Q: The target is a DUF503 domain-containing protein from Zooshikella, or one domain of it: MHIRLIIFSLQLPGCRSLKEKRQRMAGFKDKFGRLSNVAVTESDYHNSHDLAEWNAVIISKDKQTIERITSQIESGLTSMDVVITEVKSEWI

The starting nanobody, numbered sequentially, is: QVQLVESGGGLVQAGGSLRLSCAASGSISSFLQTGWYRQAPGKQRELVAAIINTGRIYYADSVKGRFTLSRDNAKNTVYLQMNSLKPEDTAVYYCNVYYGRFYWGQGTQVTVSS

Computed backbone of the complex, before any changes:
């Protein structure tokens, strides 16, 4: 069984309010937080309108499955008009 | 492996223009994100402009209307056209891509004199 922790540092260019940030990021949590083998949570910058930090934890028997889900999360972030500024990851 | 080679930096007077180029070893249309960051002495590196895989382009507020990011997929090259340059634009400019991880160029110096 493999477990991966990923910390995404994000910027939302043109985002002018916390309300706008919450609307953009709500789709991310709804899409990826409902997967049975994925947990996501916002971990920093809660009071920033244009910065965010999100953690993802992914579990699977197969590392290739975890890598595929990671790629789906990355594509999902960019499709929500979010720029990835830093990624930290580790296998547990 | 992605390799990035920046060019086009230099010294220019305020109000002038420069065009930065970044040649990539891989197909730039397959990258999730391609962009330019800059770092002035004693300051943190900051996003200048980025194009994401949907084709949307984002600019820092400080450069909007003055800088234009573009890409040429046939040449695997990303450009940053910098117009109406100001002394506060003085920095090392880094090309970067995100493709499973971040890849960075070596940086090119831009110096804007008053």
């Amino acid at each position: 069984m493999h477990i991966r922790l990923i910390i995404f540092s994000l910027q939302l260019p043109g985002c002018r309010s916390l309300k706008e940030k919450r609307q953009r990021m709500a789709g991310f949590k709804d899409k990826f937080g409902r997967l049975s083998n994925v947990a996501v949570t916002e971990s920093d910058y809660h009071n920033s309108h244009d910065l965010a930090e999100w953690n993802a934890v992914i579990i699977s028997k197969d590392k290739q499955t975890i890598e595929r889900i990671t790629s789906q999360i990355e594509s999902g972030l960019t499709s929500m008009d979010v720029v990835i500024t830093e990624v930290k990851s580790e296998w547990i | 492996q992605v390799q990035l080679v920046e060019s086009g930096g230099g010294l220019v007077q305020a109000g002038g223009s420069l065009r930065l180029s970044c040649a990539a070893s891989g197909s730039i249309s397959s990258f999730l994100q391609t962009g330019w960051y800059r770092q002035a002495p004693g300051k943190q590196r900051e996003l200048v402009a980025a194009i994401i895989n949907t084709g949307r382009i984002y600019y820092a507020d400080s450069v909007k209307g003055r800088f234009t990011l573009s890409r040429d997929n046939a040449k695997n090259t990303v450009y940053l056209q910098m117009n109406s340059l100001k002394p506060e634009d003085t920095a090392v400019y880094y090309c970067n891509v995100y493709y499973g991880r971040f890849y960075w160029g070596q940086g090119t110096q831009v110096t804007v004199s008053s």

A: All structures and binding effects here are predictions, with no binder made or tested.

Q: The first trial is F102->Y in the binder's CDR3, where the phenylalanine lies against target strand residues I84, T85 and E86. What happens?

A: It comes out behind in the prediction. No reliable pose emerges, so contacts cannot explain the loss, though the added hydroxyl may suit this spot poorly.

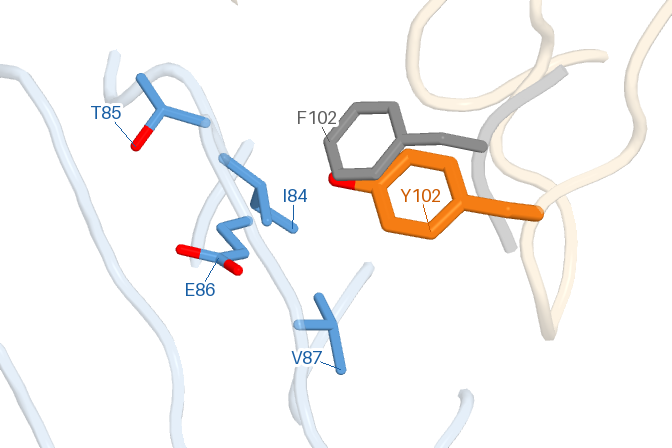
F102->Y beside target I84, T85, E86 and V87, with the old side chain gray, the new one orange and the target blue. The close-ups each come from a single predicted structure, whose polar contacts are dashed; the discussion ignores those that don't recur across predictions.

Q: What about Y58->F in CDR2? The tyrosine touches target P13, D81 and V83 and hydrogen-bonds to D81.

A: The modelled interface improves, making this the running best. Phenylalanine keeps those neighbors without the hydrogen bond. The ring against nonpolar P13 and V83 probably matters most, and the hydroxyl may not repay the cost of shedding water.

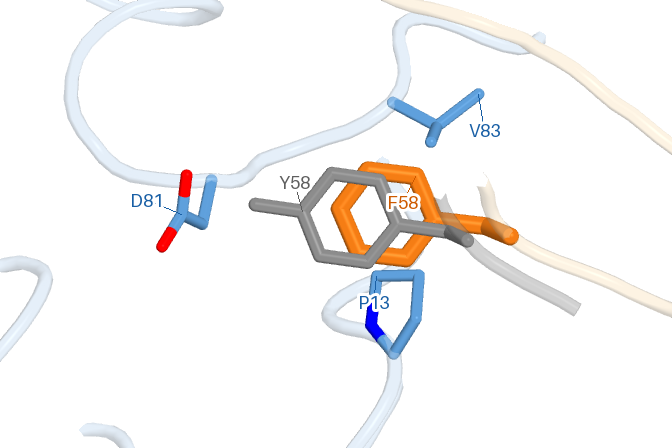
Y58->F with target P13, D81 and V83.

Q: Also in CDR2, I52 rests against target T78 and D81. How does I52->N fare?

A: It is predicted to strengthen binding and is carried forward. Asparagine still touches T78 and hydrogen-bonds to the backbone of T78 and M80, while binder L32 and N53 gain contacts along the helix. Where a helix ends, backbone groups often lack partners, which an amide can supply and isoleucine cannot.

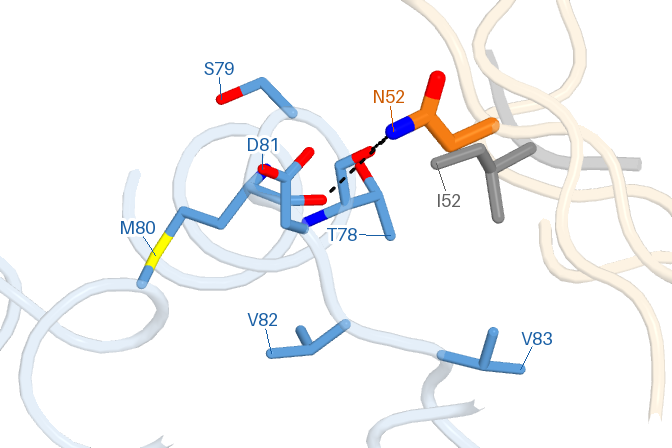
I52->N with the target stretch from T78 to V83.

Q: Its neighbor N53 touches and hydrogen-bonds to target T78 and S79. What does N53->A do?

A: The prediction is about level, so the running best stands. Alanine touches T78 and bonds to it backbone to backbone, while binder L32 loses target S75. The amide seems dispensable here.

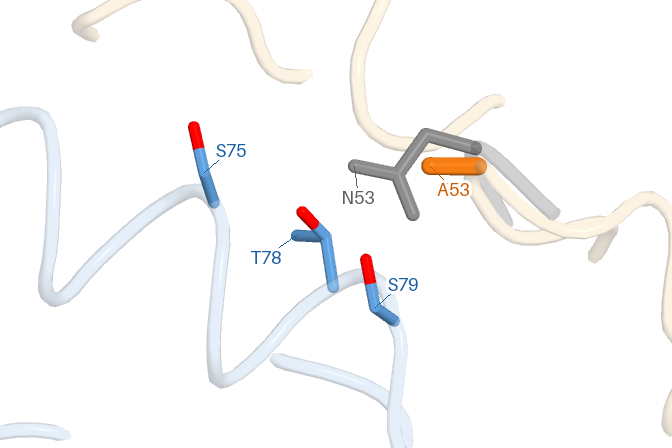
N53->A with target S75, T78 and S79.

Q: One trial combines F58->G, Y98->S and G100->A. F58 touches target P13, D81 and V83; in CDR3, Y98 meets V87 and hydrogen-bonds to E74, which G100 grazes. The result?

A: The modelled interface deteriorates sharply. G58 only brushes the target, S98 has no lasting contact, and the pose shifts, with new hydrogen bonds including one from A100's backbone to target S71. Removing both rings probably costs much packing, but no single edit can be blamed.

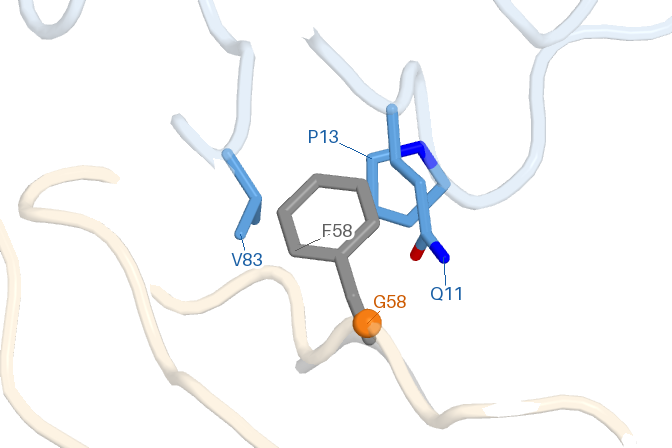
F58->G with target Q11, P13 and V83, the old binder laid onto the new pose.

Q: And F102->K, replacing the ring beside target I84, T85 and E86?

A: That is predicted to bind much more weakly. Lysine touches T85 and hydrogen-bonds to the I84 backbone, but forms no salt bridge with E86. A flexible, charged chain probably covers the strand less well than a flat ring.

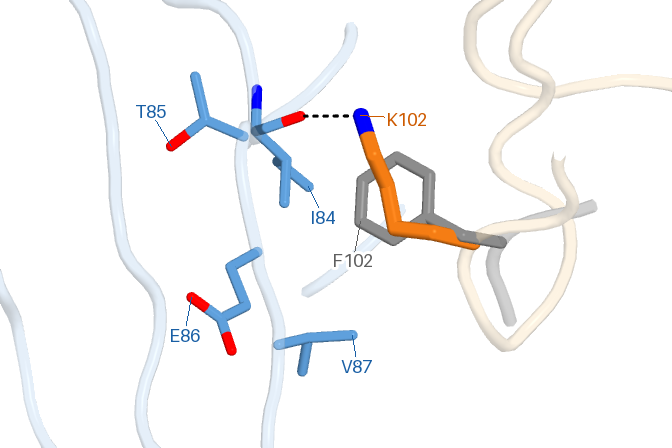
F102->K with target I84, T85, E86 and V87.

Q: Y98 lies against target E74 and V87, hydrogen-bonding to E74. What comes of Y98->N?

A: It is far inferior by the score. Asparagine keeps a bond to E74 but loses the packing, and although binder F102 now reaches V87, N52 and N53 lose contacts. The ring's bulk between helix and strand appears to matter beyond the hydrogen bond.

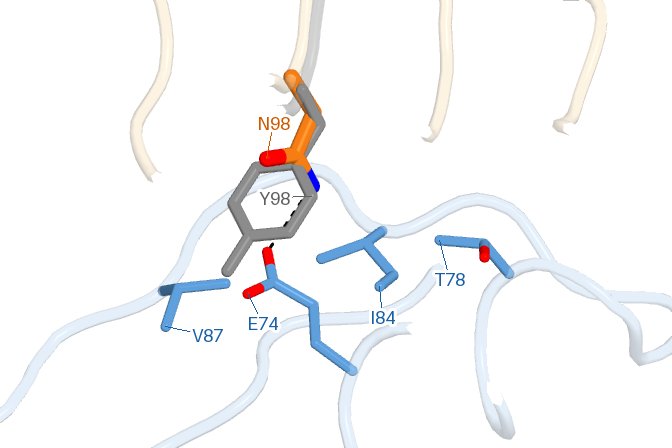
Y98->N with target E74, T78, I84 and V87.

Q: Does G100->S matter, given that the glycine only skims target E74?

A: The prediction hardly moves, and the edit is dropped. Serine skims E74 too, suggesting room for a small side chain. Binder N53 and R56 lose some contact without evident cost.

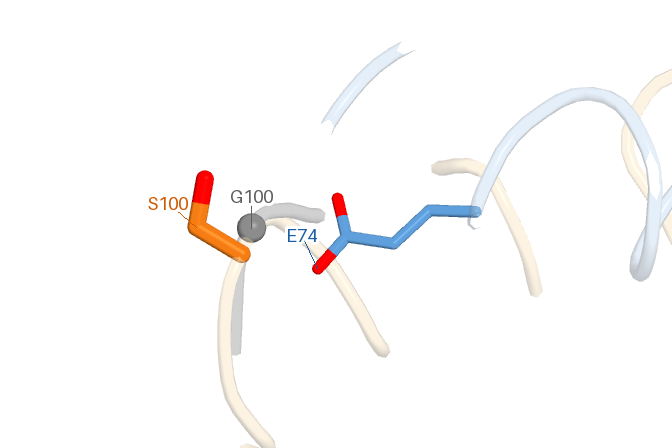
G100->S with target E74.

Q: In CDR1, Q33 touches target V83 and I84 and hydrogen-bonds to the I84 backbone. How about Q33->I?

A: It falls far behind in the prediction. The pose is too uncertain to read, but isoleucine's side chain cannot hydrogen-bond, so losing an anchor on the strand's edge is a plausible cause.

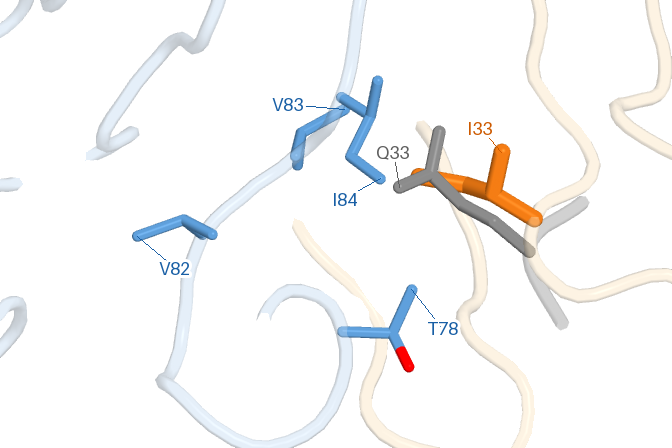
Q33->I with target T78, V82, V83 and I84.

Q: What if the ring against target P13, D81 and V83 is replaced through F58->T?

A: This is predicted to weaken binding. Threonine reaches P13 and V83 but not D81; binder R56 loses its salt bridge to D81, and N52 its bond to M80. The larger ring may help seat CDR2 on this loop.

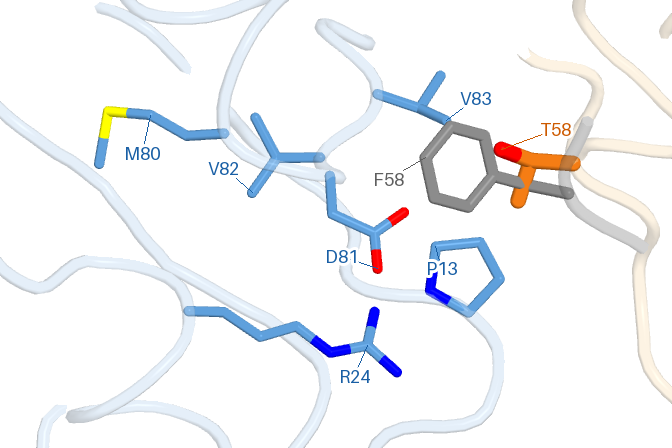
F58->T with target P13, R24, D81 and V83 among the residues drawn.

Q: F102->Y recurs, now alongside F58 and N52, with the phenylalanine still against target I84, T85 and E86. How does it go?

A: It is predicted to bind much more weakly than the running best. Tyrosine keeps those neighbors and hydrogen-bonds to the I84 backbone, but binder L32, N52 and N53 lose contacts. As with lysine, a polar group here may cost more than its bond returns.

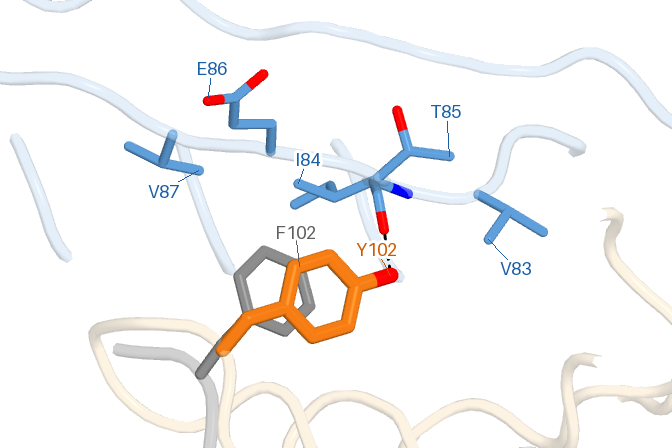
F102->Y with the target strand from V83 to V87.

Q: Next come I28->T in CDR1, N53->A and Y99->Q in CDR3. Of these, only N53 holds the target, at T78 and S79. What is the outcome?

A: The combination is superior by the score and becomes the running best. A53 bonds to T78 backbone to backbone, while T28 and Q99 make no lasting contact. N53->A alone was neutral, so the contacts leave the gain unexplained, and no single edit earns the credit.

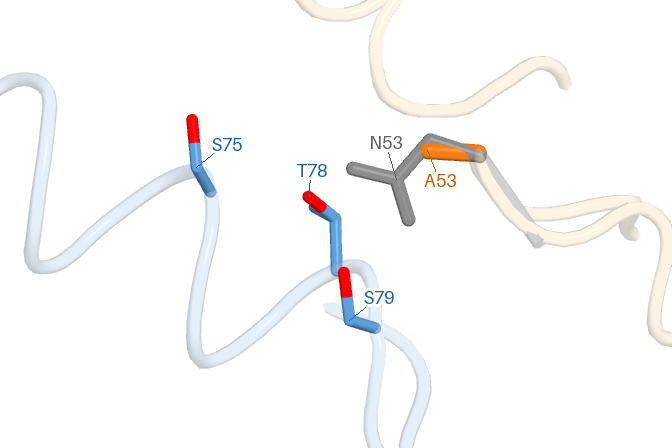
N53->A with target S75, T78 and S79.

Q: What of T34->S, at a CDR1 position with no regular target contact?

A: It is about even by the score and is not kept. Serine also stays clear, so the missing methyl probably matters little.

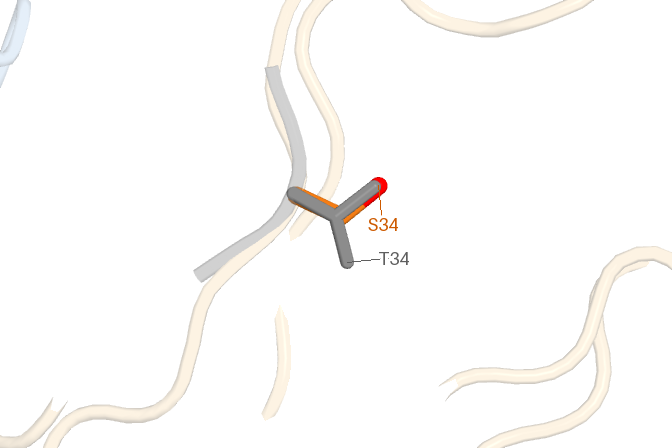
T34->S, with no target residue close enough to draw.

Q: S29, also in CDR1, is off the interface too. What does S29->T bring?

A: Predicted binding is essentially unchanged, and the running best stays. Threonine likewise finds nothing on the target to hold.

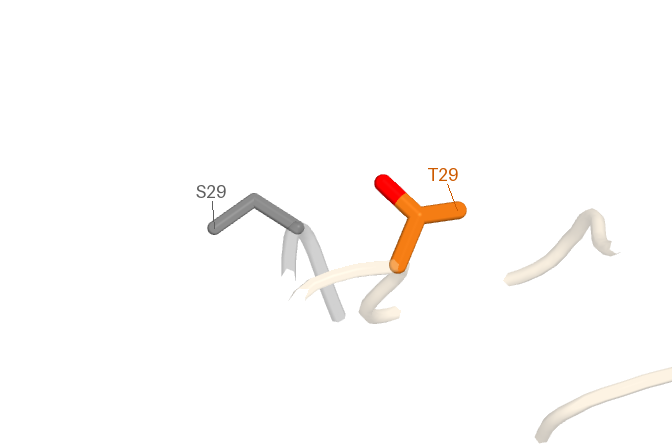
S29->T, with no target residue near enough to show.

Q: In CDR2, T54 touches target S79. How does T54->Y compare?

A: The modelled interface deteriorates. Tyrosine reaches both T78 and S79, but binder L32 and N52 lose packing against T78, and N52 loses its bond to M80. The bulky ring probably disturbs its neighbors' fit at the helix end.

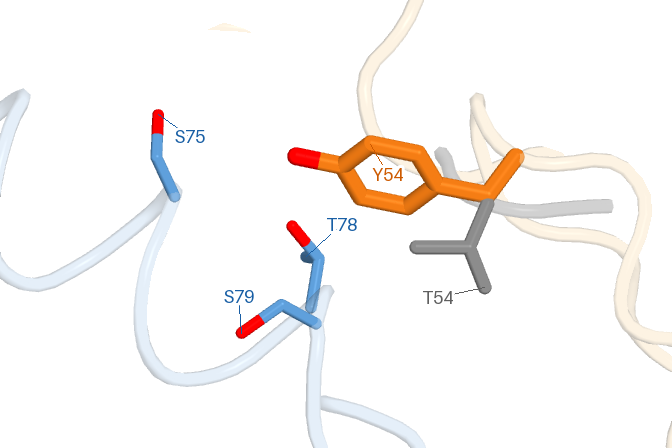
T54->Y with target S75, T78 and S79.

Q: And I57->T, where the CDR2 isoleucine has no consistent target partner?

A: The prediction stays level, so it is not adopted. Threonine finds no partner either, which likely makes polarity unimportant here.

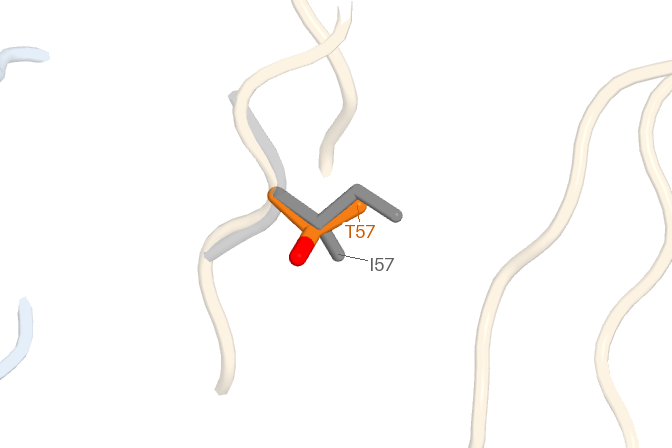
I57->T, with no target residue within drawing range.

Q: Another trial joins L32->V, F58->Y and Y59->A. L32 rests against target E74 and T78, F58 against P13, D81, V82 and V83, and Y59 grazes P13. What follows?

A: It comes out far behind in the prediction. The shorter V32 only brushes the helix, Y58 keeps just P13 and V83, A59 loses touch, and binder A53 loses its bond to T78. Thinner packing is a likely cause, and tyrosine trailed phenylalanine at 58 before, but the edits' shares cannot be separated.

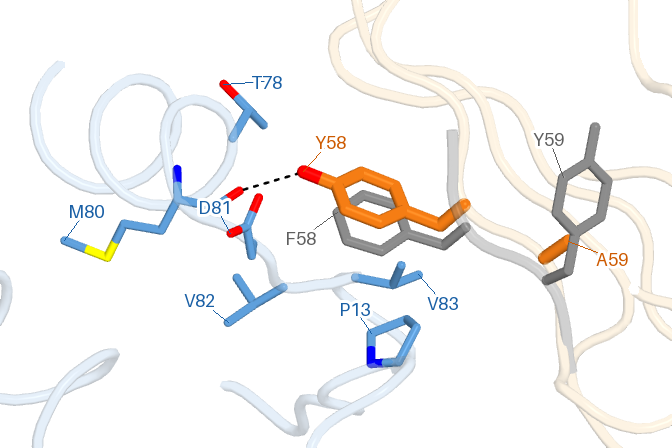
F58->Y and Y59->A with target P13, T78 and M80 through V83.

Q: Which design is best overall?

A: The one carrying I28->T, I52->N, N53->A, Y58->F and Y99->Q. It has a confidently modelled interface and is predicted to bind far more tightly than the start.

Its sequence is: QVQLVESGGGLVQAGGSLRLSCAASGSTSSFLQTGWYRQAPGKQRELVAAINATGRIFYADSVKGRFTLSRDNAKNTVYLQMNSLKPEDTAVYYCNVYQGRFYWGQGTQVTVSS

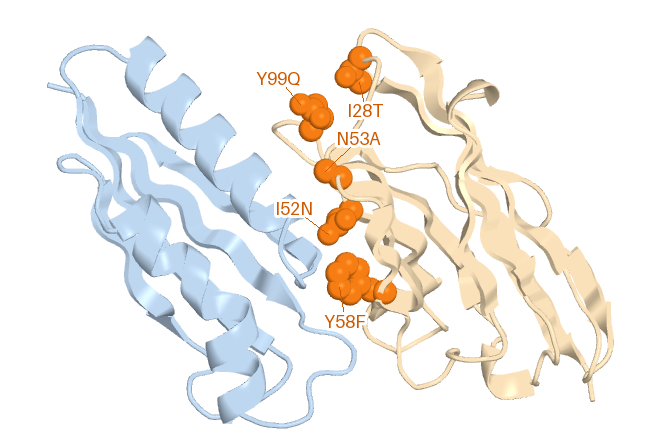
The final complex, with the target pale blue, the binder pale orange and side chains that differ from the start as orange spheres.

Q: What does this target want from a binder?

A: The predictions favor aromatic rings at three binder positions: phenylalanine at 58 against target P13 and D81 to V83, tyrosine at 98 spanning E74 and V87, and phenylalanine at 102 along I84 to E86. They also favor amides that bond to the target's backbone, with Q33 meeting I84, and N52 meeting T78 and M80.

Binder L32 against the helix, L47 and A50 against V83, and the salt bridges from R56 to target D81 and D61 to target R16 complete the modelled interface, though none was varied alone. Binder positions 29, 34, 53, 57 and 100 tolerate the modest changes tried.

The predictions argue against shrinking the rings, adding a hydroxyl at 58 or 102, or placing lysine at 102, isoleucine at 33 or a bulky ring at 54.